# Swapping side chains on a nanobody against a DUF1842 protein

The target is a DUF1842 domain-containing protein from Chromatiaceae.

Target sequence: MKAMETEFYLVKLDFRPEIAGAGSMTLQLAVNPKRGTLNGRAEGLMRLGILQGSHFSANASGNLYKTGLKSMTRVVGMEGRATVSVPPPETGCYLTTFKASFAIDDDWNGVGSFAAGANIYDCHVTRAG

Starting nanobody, numbered sequentially rather than by an antibody scheme: QVQLQESGGGLVQPGGSLRLSCAASGRTESTRSAGWFRQAPGKGREFVASIALVFDRTDYTDSVKGRFTISRDNAKNTMYLQMNNLKPEDTATYYCARGVLPFRSRKPEDYDHWGQGTQVTVSS

A model of the two together, with the target as the first chain:
């Protein structure tokens, strides 16, 4: 493999829920491939069970593992804390847990899920940058 | 490596219930998904149920929805398939499977460890 897989790098992922209109998430990752670790920042919108939707942001860290499979070559698990905005007309926010778990190919495309609170969003995952 | 052993199969009348168990031994910490498949004589291996272990998200083939429930007991390293209201078309050898991918999958190739199978026979 090229030298860049042994060095720190950045990747941006878009999470698109399978349920249309359910929301979205962008996950910006800093990857340390030697240690198999990641740190990231998520921003997104959750609309399942929330009529107007709630925006959130989260900081998370986690691990990247090789699968030995041809199609989904790596798996990532991430955990952290999310700040969720109260839907209008109120203002304010609350803290909750953030989790994401996803499988990707060598190009960082695949499938996965995220949760910032109780609802779980099953998504297609694509690289955005 | 992971080794899987199914149990709980048998002969049951239509409308009856069985609970299948899939006990795992060995290194199970890399498992992120699990499933049940079945194979009737002369047919390929068919998807029955799966679970993604991080969020406990489940999936079922249409013919078993509302009748079968996949579950697990982490302390015993055991996965279960509760089968209620059994029908003659449920007759098959049932196989449990485990995989490293963190999503529900209906594809056998997404699982890398398999049990030996347990026979379920529903008399008509």
């Amino acid at each position: 493999m090229k030298a860049m897989e042994t060095e720190f790098y950045l990747v941006k992922l878009d999470f698109r829920p399978e349920i249309a209109g359910a929301g979205s998430m962008t996950l910006q990752l800093a990857v340390n491939p030697k240690r198999g670790t990641l740190n990231g920042r998520a921003e997104g919108l959750m609309r399942l069970g929330i009529l107007q939707g709630s925006h959130f942001s989260a900081n998370a860290s986690g691990n990247l593992y090789k699968t030995g499979l041809k199609s989904m070559t790596r798996v990532v698990g991430m955990e952290g804390r999310a700040t969720v905005s109260v839907p209008p007309p109120e203002t304010g926010c609350y803290l909750t847990t953030f989790k994401a778990s996803f499988a990707i190919d060598d190009d960082w495309n695949g499938v996965g899920s995220f949760a910032a609170g109780a609802n779980i969003y099953d998504c297609h995952v694509t690289r955005a940058g | 490596q992971v080794q899987l052993q199914e149990s709980g199969g048998g002969l049951v009348q239509p409308g009856g219930s069985l609970r299948l168990s899939c006990a795992a031994s060995g290194r199970t910490e890399s498992t992120r998904s699990a499933g049940w498949f079945r194979q009737a004589p002369g047919k390929g291996r068919e998807f029955v149920a799966s679970i993604a272990l991080v969020f406990d998200r489940t999936d079922y083939t249409d013919s078993v929805k509302g009748r079968f429930t996949i579950s697990r007991d982490n302390a015993k390293n055991t996965m279960y398939l509760q089968m209620n209201n059994l029908k003659p078309e449920d007759t098959a050898t049932y196989y449990c499977a485990r995989g490293v991918l963190p999503f529900r999958s209906r594809k056998p190739e997404d699982y890398d460890h398999w049990g030996q199978g347990t026979q379920v026979t529903v008399s008509s």

Every structure and binding effect described here is computed, and none has been measured.

## 1. What does arginine do at binder position 101?

The p.Leu101Arg swap is predicted to diminish binding sharply relative to the starting design, which remains the parent. Leu101, in CDR3, rests against the target's Leu69 and Met72, whereas the mutant has no reliable pose. A charged group is probably a poor partner for these greasy loop residues.

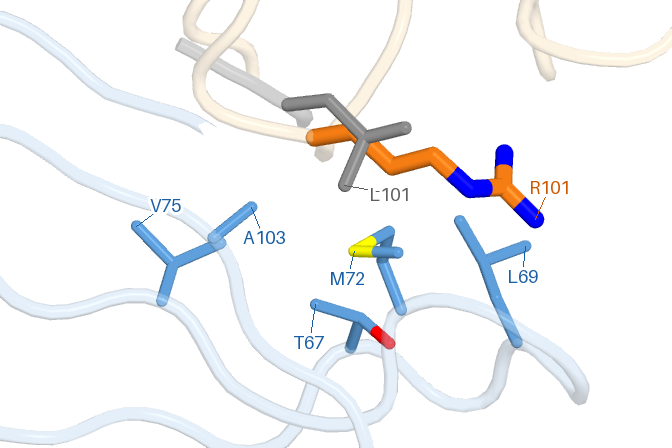
The p.Leu101Arg mutant laid onto the parent's pose, with the old side chain gray, the new one orange, and target residues including Leu69 and Met72 blue. The close-ups each come from a single predicted structure, whose polar contacts are dashed; the text follows the consensus of the predictions, so the two can differ.

## 2. Can valine stand in for the binder's Phe55?

With p.Phe55Val, the mutant underperforms in silico. The CDR2 phenylalanine spans target Lys99, Ser113, Ala115 and Ile120, but the smaller valine reaches only Ser113 and Ile120. Binder Arg72 also ends up near target Lys99, so repulsion may add to the cost of lost packing.

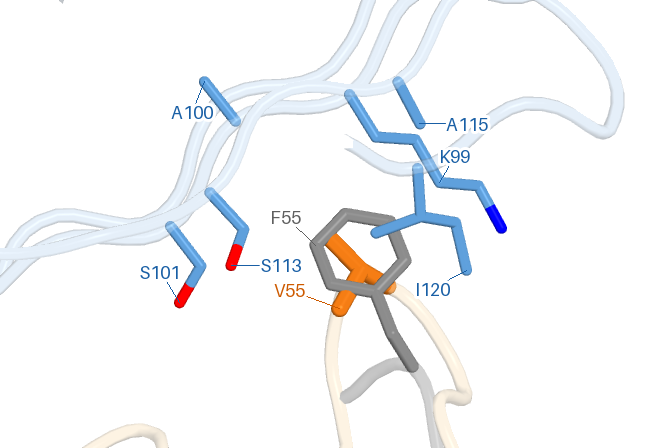
The p.Phe55Val swap beside target Lys99, Ser113, Ala115 and Ile120.

## 3. How does glutamine fare at binder position 54?

The p.Val54Gln mutant underperforms the parent in silico. Both valine and glutamine lean on target Ser101 from CDR2, so the contacts do not explain the drop.

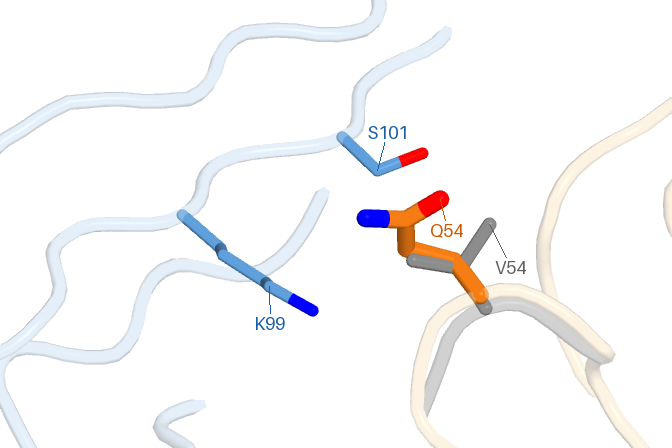
Target Lys99 and Ser101 next to p.Val54Gln.

## 4. What if the binder's Val100 becomes threonine?

Predicted binding falls steeply with p.Val100Thr. The CDR3 valine touches target Thr67, while the mutant cannot be placed with confidence. Threonine has nearly the same shape but trades a methyl for a hydroxyl, which suggests that this spot needs a nonpolar surface.

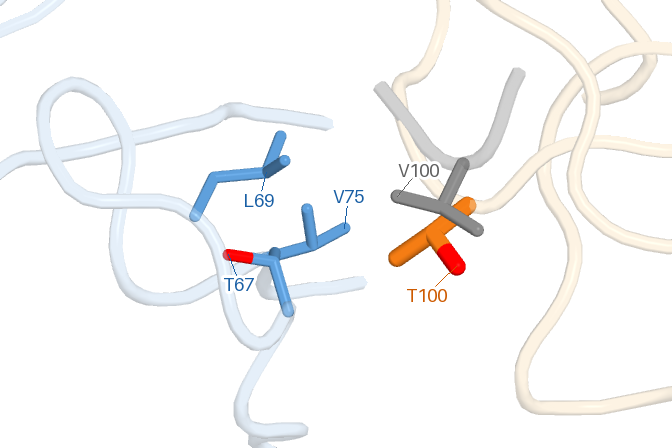
A close-up of p.Val100Thr with target Thr67, Leu69 and Val75.

## 5. What does a larger ring do at binder position 55?

The p.Phe55Trp swap is predicted to boost binding, and this mutant becomes the parent. Tryptophan keeps phenylalanine's contacts with target Lys99, Ser113, Ala115 and Ile120, and adds Ser101. Its broad, flat ring system plausibly covers more of the target's strands.

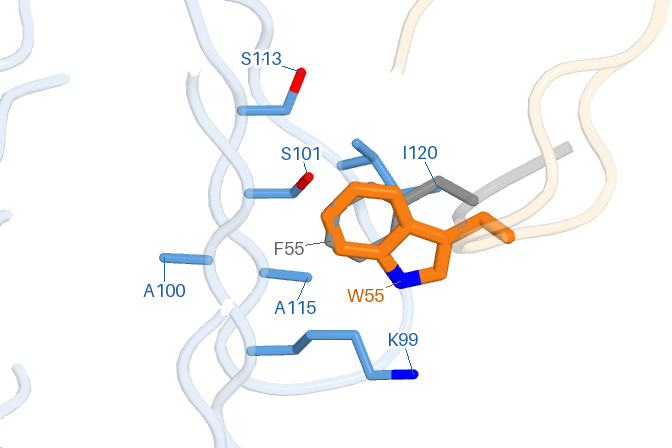
The p.Phe55Trp swap among target Lys99, Ser101, Ser113, Ala115 and Ile120.

## 6. Can glutamine replace the binder's Trp55?

Predicted binding is about level after p.Trp55Gln, and the parent keeps tryptophan. Glutamine gives up most of the ring's packing, retaining target Ile120 and hydrogen bonding to Ser113.

The nanobody also shifts. Its Glu29, Ser30 and Pro102 pick up target Tyr65, Thr67 and Gly112, respectively, while its Leu101 leaves target Leu69 and Met72, and its Pro102 leaves Val75. These gains and losses may roughly cancel.

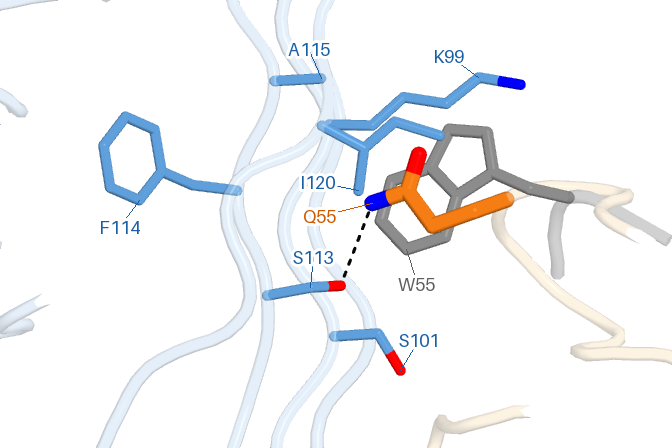
Target Lys99, Ser113 and Ile120 around p.Trp55Gln.

## 7. Does asparagine suit binder position 54?

The p.Val54Asn swap is predicted to diminish binding. Where valine simply touches target Ser101, asparagine hydrogen bonds to it and makes a backbone hydrogen bond with target Lys99. Polar groups must shed water to form such bonds, and here the exchange may not pay.

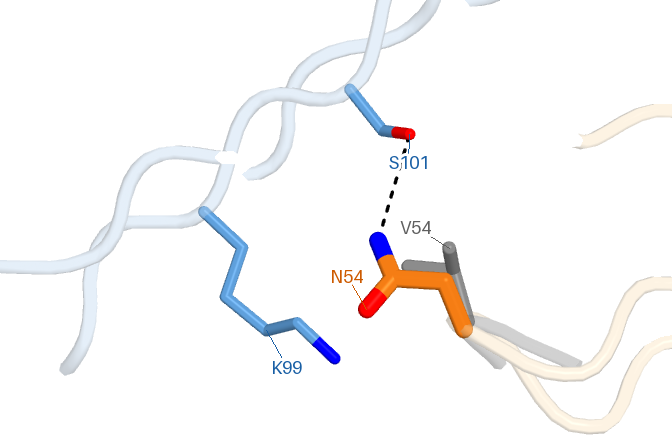
The p.Val54Asn swap alongside target Lys99 and Ser101.

## 8. What about a positive charge at binder position 54?

The p.Val54Arg mutant underperforms by a wide margin in silico. Valine sits against target Ser101, but no dependable pose emerges with arginine. Its bulk and its charge, close to the target's positive Lys99, are both plausible causes.

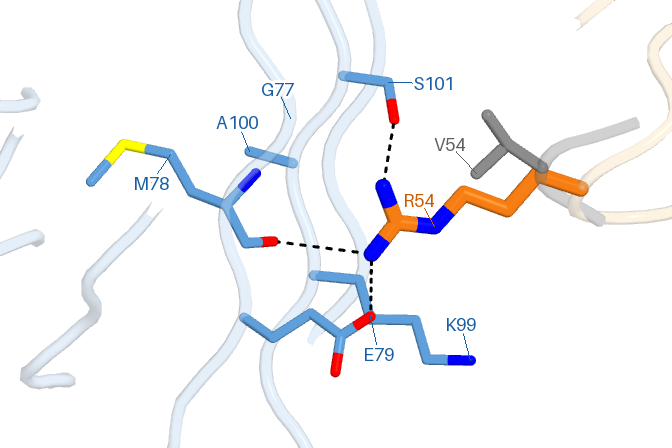
A view of p.Val54Arg with target Glu79, Lys99 and Ser101.

## 9. What happens when the binder's Pro102 becomes phenylalanine?

In silico, p.Pro102Phe underperforms the parent. This CDR3 proline contacts target Val75 and Phe102, whereas the new ring lies on Val111, Gly112, Ser113 and Asp122 in a shifted pose.

Binder Glu29, Ser30 and Asp112 gain target Tyr65, Thr67 and Leu69, respectively. However, binder Leu101 loses target Leu69 and Met72, and binder Phe103 loses Val111. The ring may be displacing its neighbor while removing proline's backbone restraint.

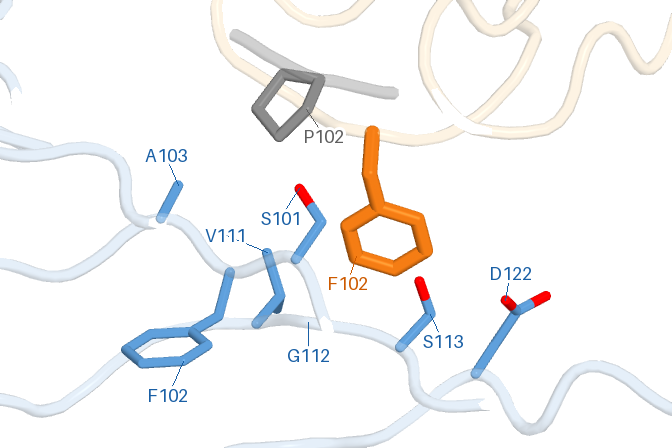
The p.Pro102Phe swap near target Val111, Gly112, Ser113 and Asp122.

## 10. What about a negative charge at binder position 54?

The p.Val54Asp mutant roughly matches the parent in silico, so valine stays. Aspartate keeps the packing against target Ser101 and forms the same hydrogen bonds as asparagine. Binder Trp55 gains target Ala100 and Phe114, while binder Leu101 loses Met72. A favorable charge near target Lys99 may explain why aspartate is tolerated better than the amides or arginine.

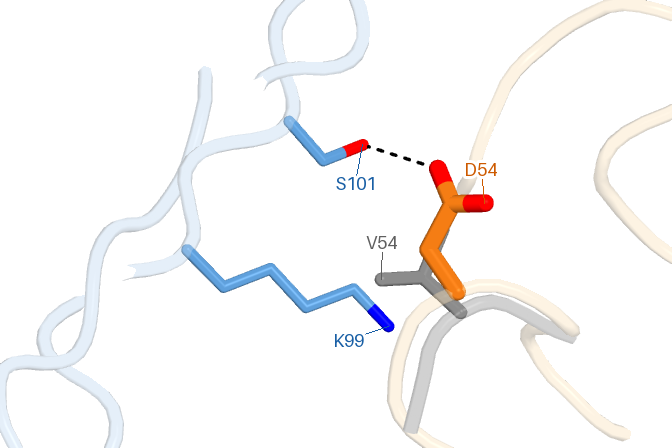
Target Lys99 and Ser101 beside p.Val54Asp.

## 11. How does proline fare at binder position 101?

The p.Leu101Pro mutant outperforms in silico and becomes the parent, carrying Trp55 with it. Leucine's contacts with target Leu69 and Met72 give way to proline's with Val111, and the pose moves.

In CDR1, Glu29 and Ser30 meet target Tyr65 and Thr67, and Arg32 hydrogen bonds to target Ser101. Binder Val54 and Pro102 let go of target Ser101 and Val75, respectively. Consecutive prolines may stiffen CDR3 in a shape that suits this arrangement.

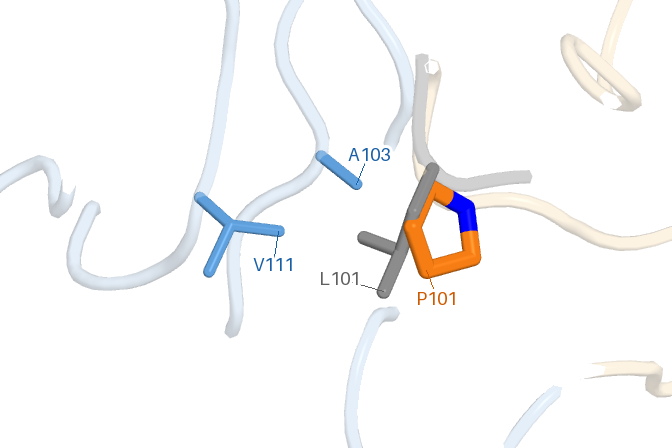
The p.Leu101Pro swap with target Ala103 and Val111, the old binder laid onto the new pose.

## 12. Can asparagine take over from the binder's Arg57?

The p.Arg57Asn swap is predicted to diminish binding greatly. The CDR2 arginine lies against target Ile120 and forms a salt bridge with Asp122. Asparagine holds no lasting contact, probably because it lacks both the reach and the charge. Binder Trp55 also slips off target Ser101.

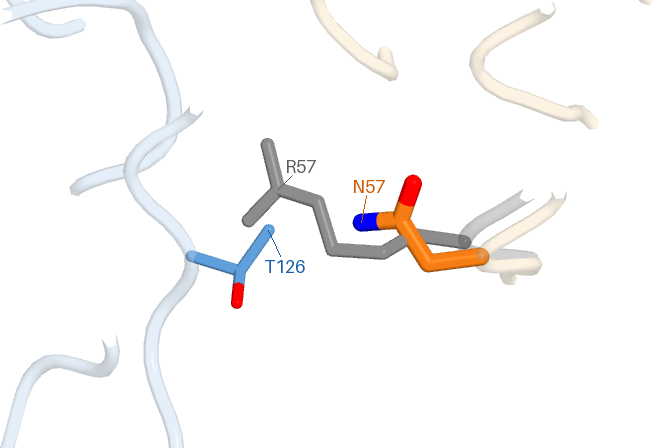
The p.Arg57Asn swap with target Thr126, the old binder laid onto the new pose.

## 13. Does arginine suit binder position 100?

With p.Val100Arg, the mutant badly underperforms in silico. In this parent, Val100 nestles among target Thr67, Leu69 and Val75. The mutant yields no trustworthy pose, but a long, charged side chain seems ill suited to this largely hydrophobic patch.

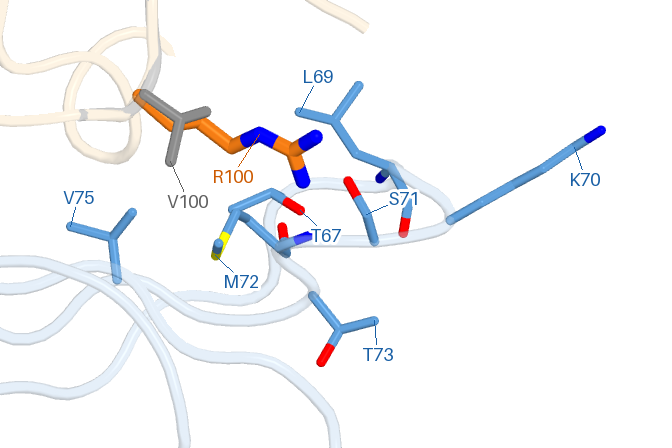
The p.Val100Arg mutant laid onto the parent's pose, near target Thr67, Leu69, Met72 and Val75.

## 14. What if the binder's Pro102 becomes serine?

A large loss of binding is predicted for p.Pro102Ser. Proline now lies against target Ser101 and Gly112, and with serine the binder's placement becomes uncertain. Since both a large aromatic and a small polar replacement lose ground, proline's compact, rigid ring is probably what matters.

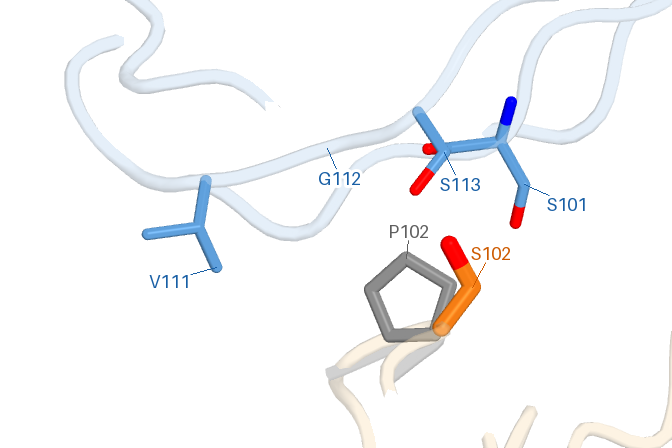
The p.Pro102Ser mutant overlaid on the parent's pose, beside target Ser101 and Gly112.

## 15. How does leucine compare with the binder's Val100?

The p.Val100Leu mutant falls far behind the parent in silico. Valine fits against target Thr67, Leu69 and Val75, while leucine gives no convincing pose. Leucine is also nonpolar, but it is longer and branches farther from the backbone, so shape appears to count as well.

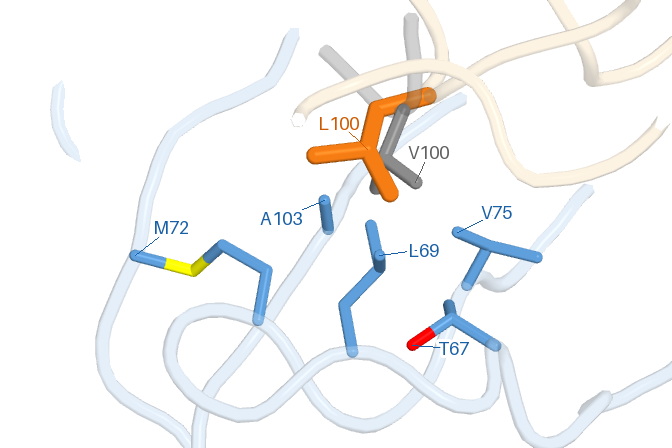
Target Thr67, Leu69, Met72 and Val75 around p.Val100Leu.

## 16. How does leucine compare with the binder's Arg32?

The p.Arg32Leu swap is predicted to boost binding and joins Trp55 and Pro101 in the parent. This CDR1 position keeps its contact with target Val75 and gives up the hydrogen bond to Ser101. Binder Val54 regains target Ser101, and binder Val100 reaches Met72. Leucine probably suits the hydrophobic Val75 better than a partly buried charge does.

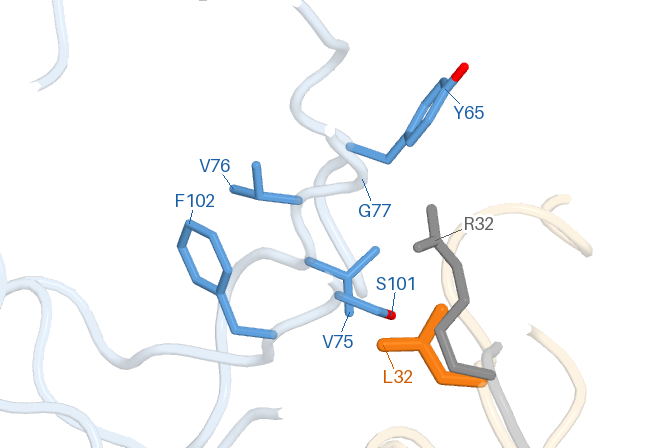
The p.Arg32Leu swap among target Tyr65, Val75 and Ser101.

## 17. What does restoring phenylalanine at binder position 55 do?

The p.Trp55Phe mutant performs about as well as the parent in silico, and tryptophan is retained. Phenylalanine loses target Ser101 but keeps Lys99, Ser113, Phe114, Ala115 and Ile120, while binder Pro102 gains target Val111. Tryptophan's earlier advantage seems to depend on the surrounding interface.

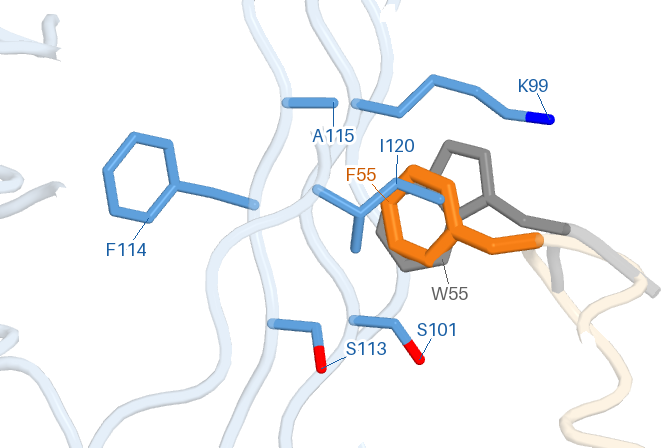
A close-up of p.Trp55Phe with target Lys99, Ser101, Phe114 and Ile120.

## 18. Does tyrosine suit binder position 55?

In silico, p.Trp55Tyr underperforms the parent. Tyrosine still touches target Lys99, Ala115 and Ile120, and it hydrogen bonds to Ser113 and the Lys99 backbone. Those bonds apparently do not make up for losing tryptophan's packing against target Ser101, Ser113 and Phe114.

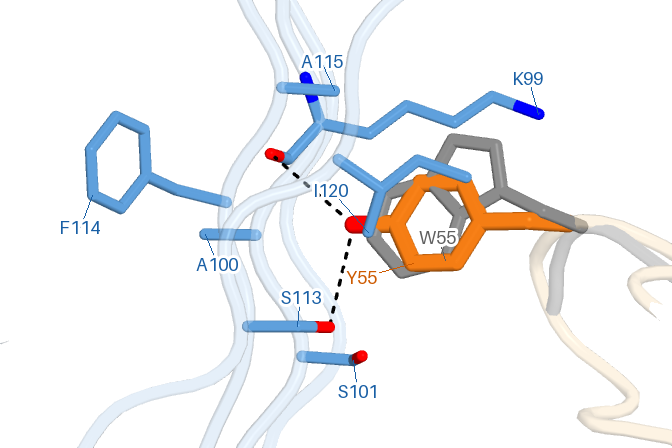
The p.Trp55Tyr swap beside target Lys99, Ser113, Ala115 and Ile120.

## What does this target want from a binder?

The best design carries p.Arg32Leu + p.Phe55Trp + p.Leu101Pro. It far outperforms the starting nanobody in silico, and its interface is modelled with confidence.

Final sequence: QVQLQESGGGLVQPGGSLRLSCAASGRTESTLSAGWFRQAPGKGREFVASIALVWDRTDYTDSVKGRFTISRDNAKNTMYLQMNNLKPEDTATYYCARGVPPFRSRKPEDYDHWGQGTQVTVSS

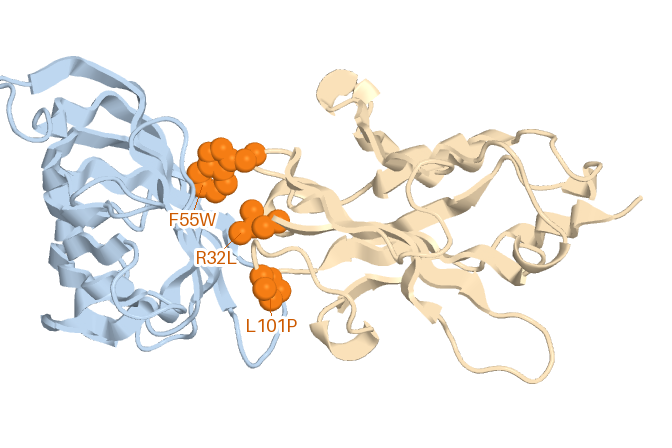
The whole final complex, with the target pale blue, the binder pale orange, and side chains that differ from the start as orange spheres.

In CDR2, the predictions favor Arg57, which pairs with target Asp122, and a broad ring at 55 over the strands bearing target Lys99 and Ser113. Tryptophan and phenylalanine serve about equally in the final setting, and glutamine keeps pace in an earlier parent with a shifted pose. Valine and tyrosine fall short. Binder position 54 accepts valine or aspartate, but disfavors amides and especially arginine.

In CDR3, the predictions favor Val100 against target Thr67, Leu69 and Met72, followed by two prolines. Binder Phe103 lies on target Val111, Gly112 and Asp122, and binder Asp112 touches Leu69, though neither is tested by a swap. In CDR1, nonpolar Leu32 is preferred over arginine beside target Val75, while the untested Glu29 and Ser30 meet target Tyr65 and Thr67.

The predictions argue against making the binder's Val100 larger or more polar, replacing its Pro102, removing its Arg57 salt bridge, or placing arginine at its positions 54 or 101. Overall, they reward closely fitting side chains and well-placed charge more consistently than extra hydrogen bonds.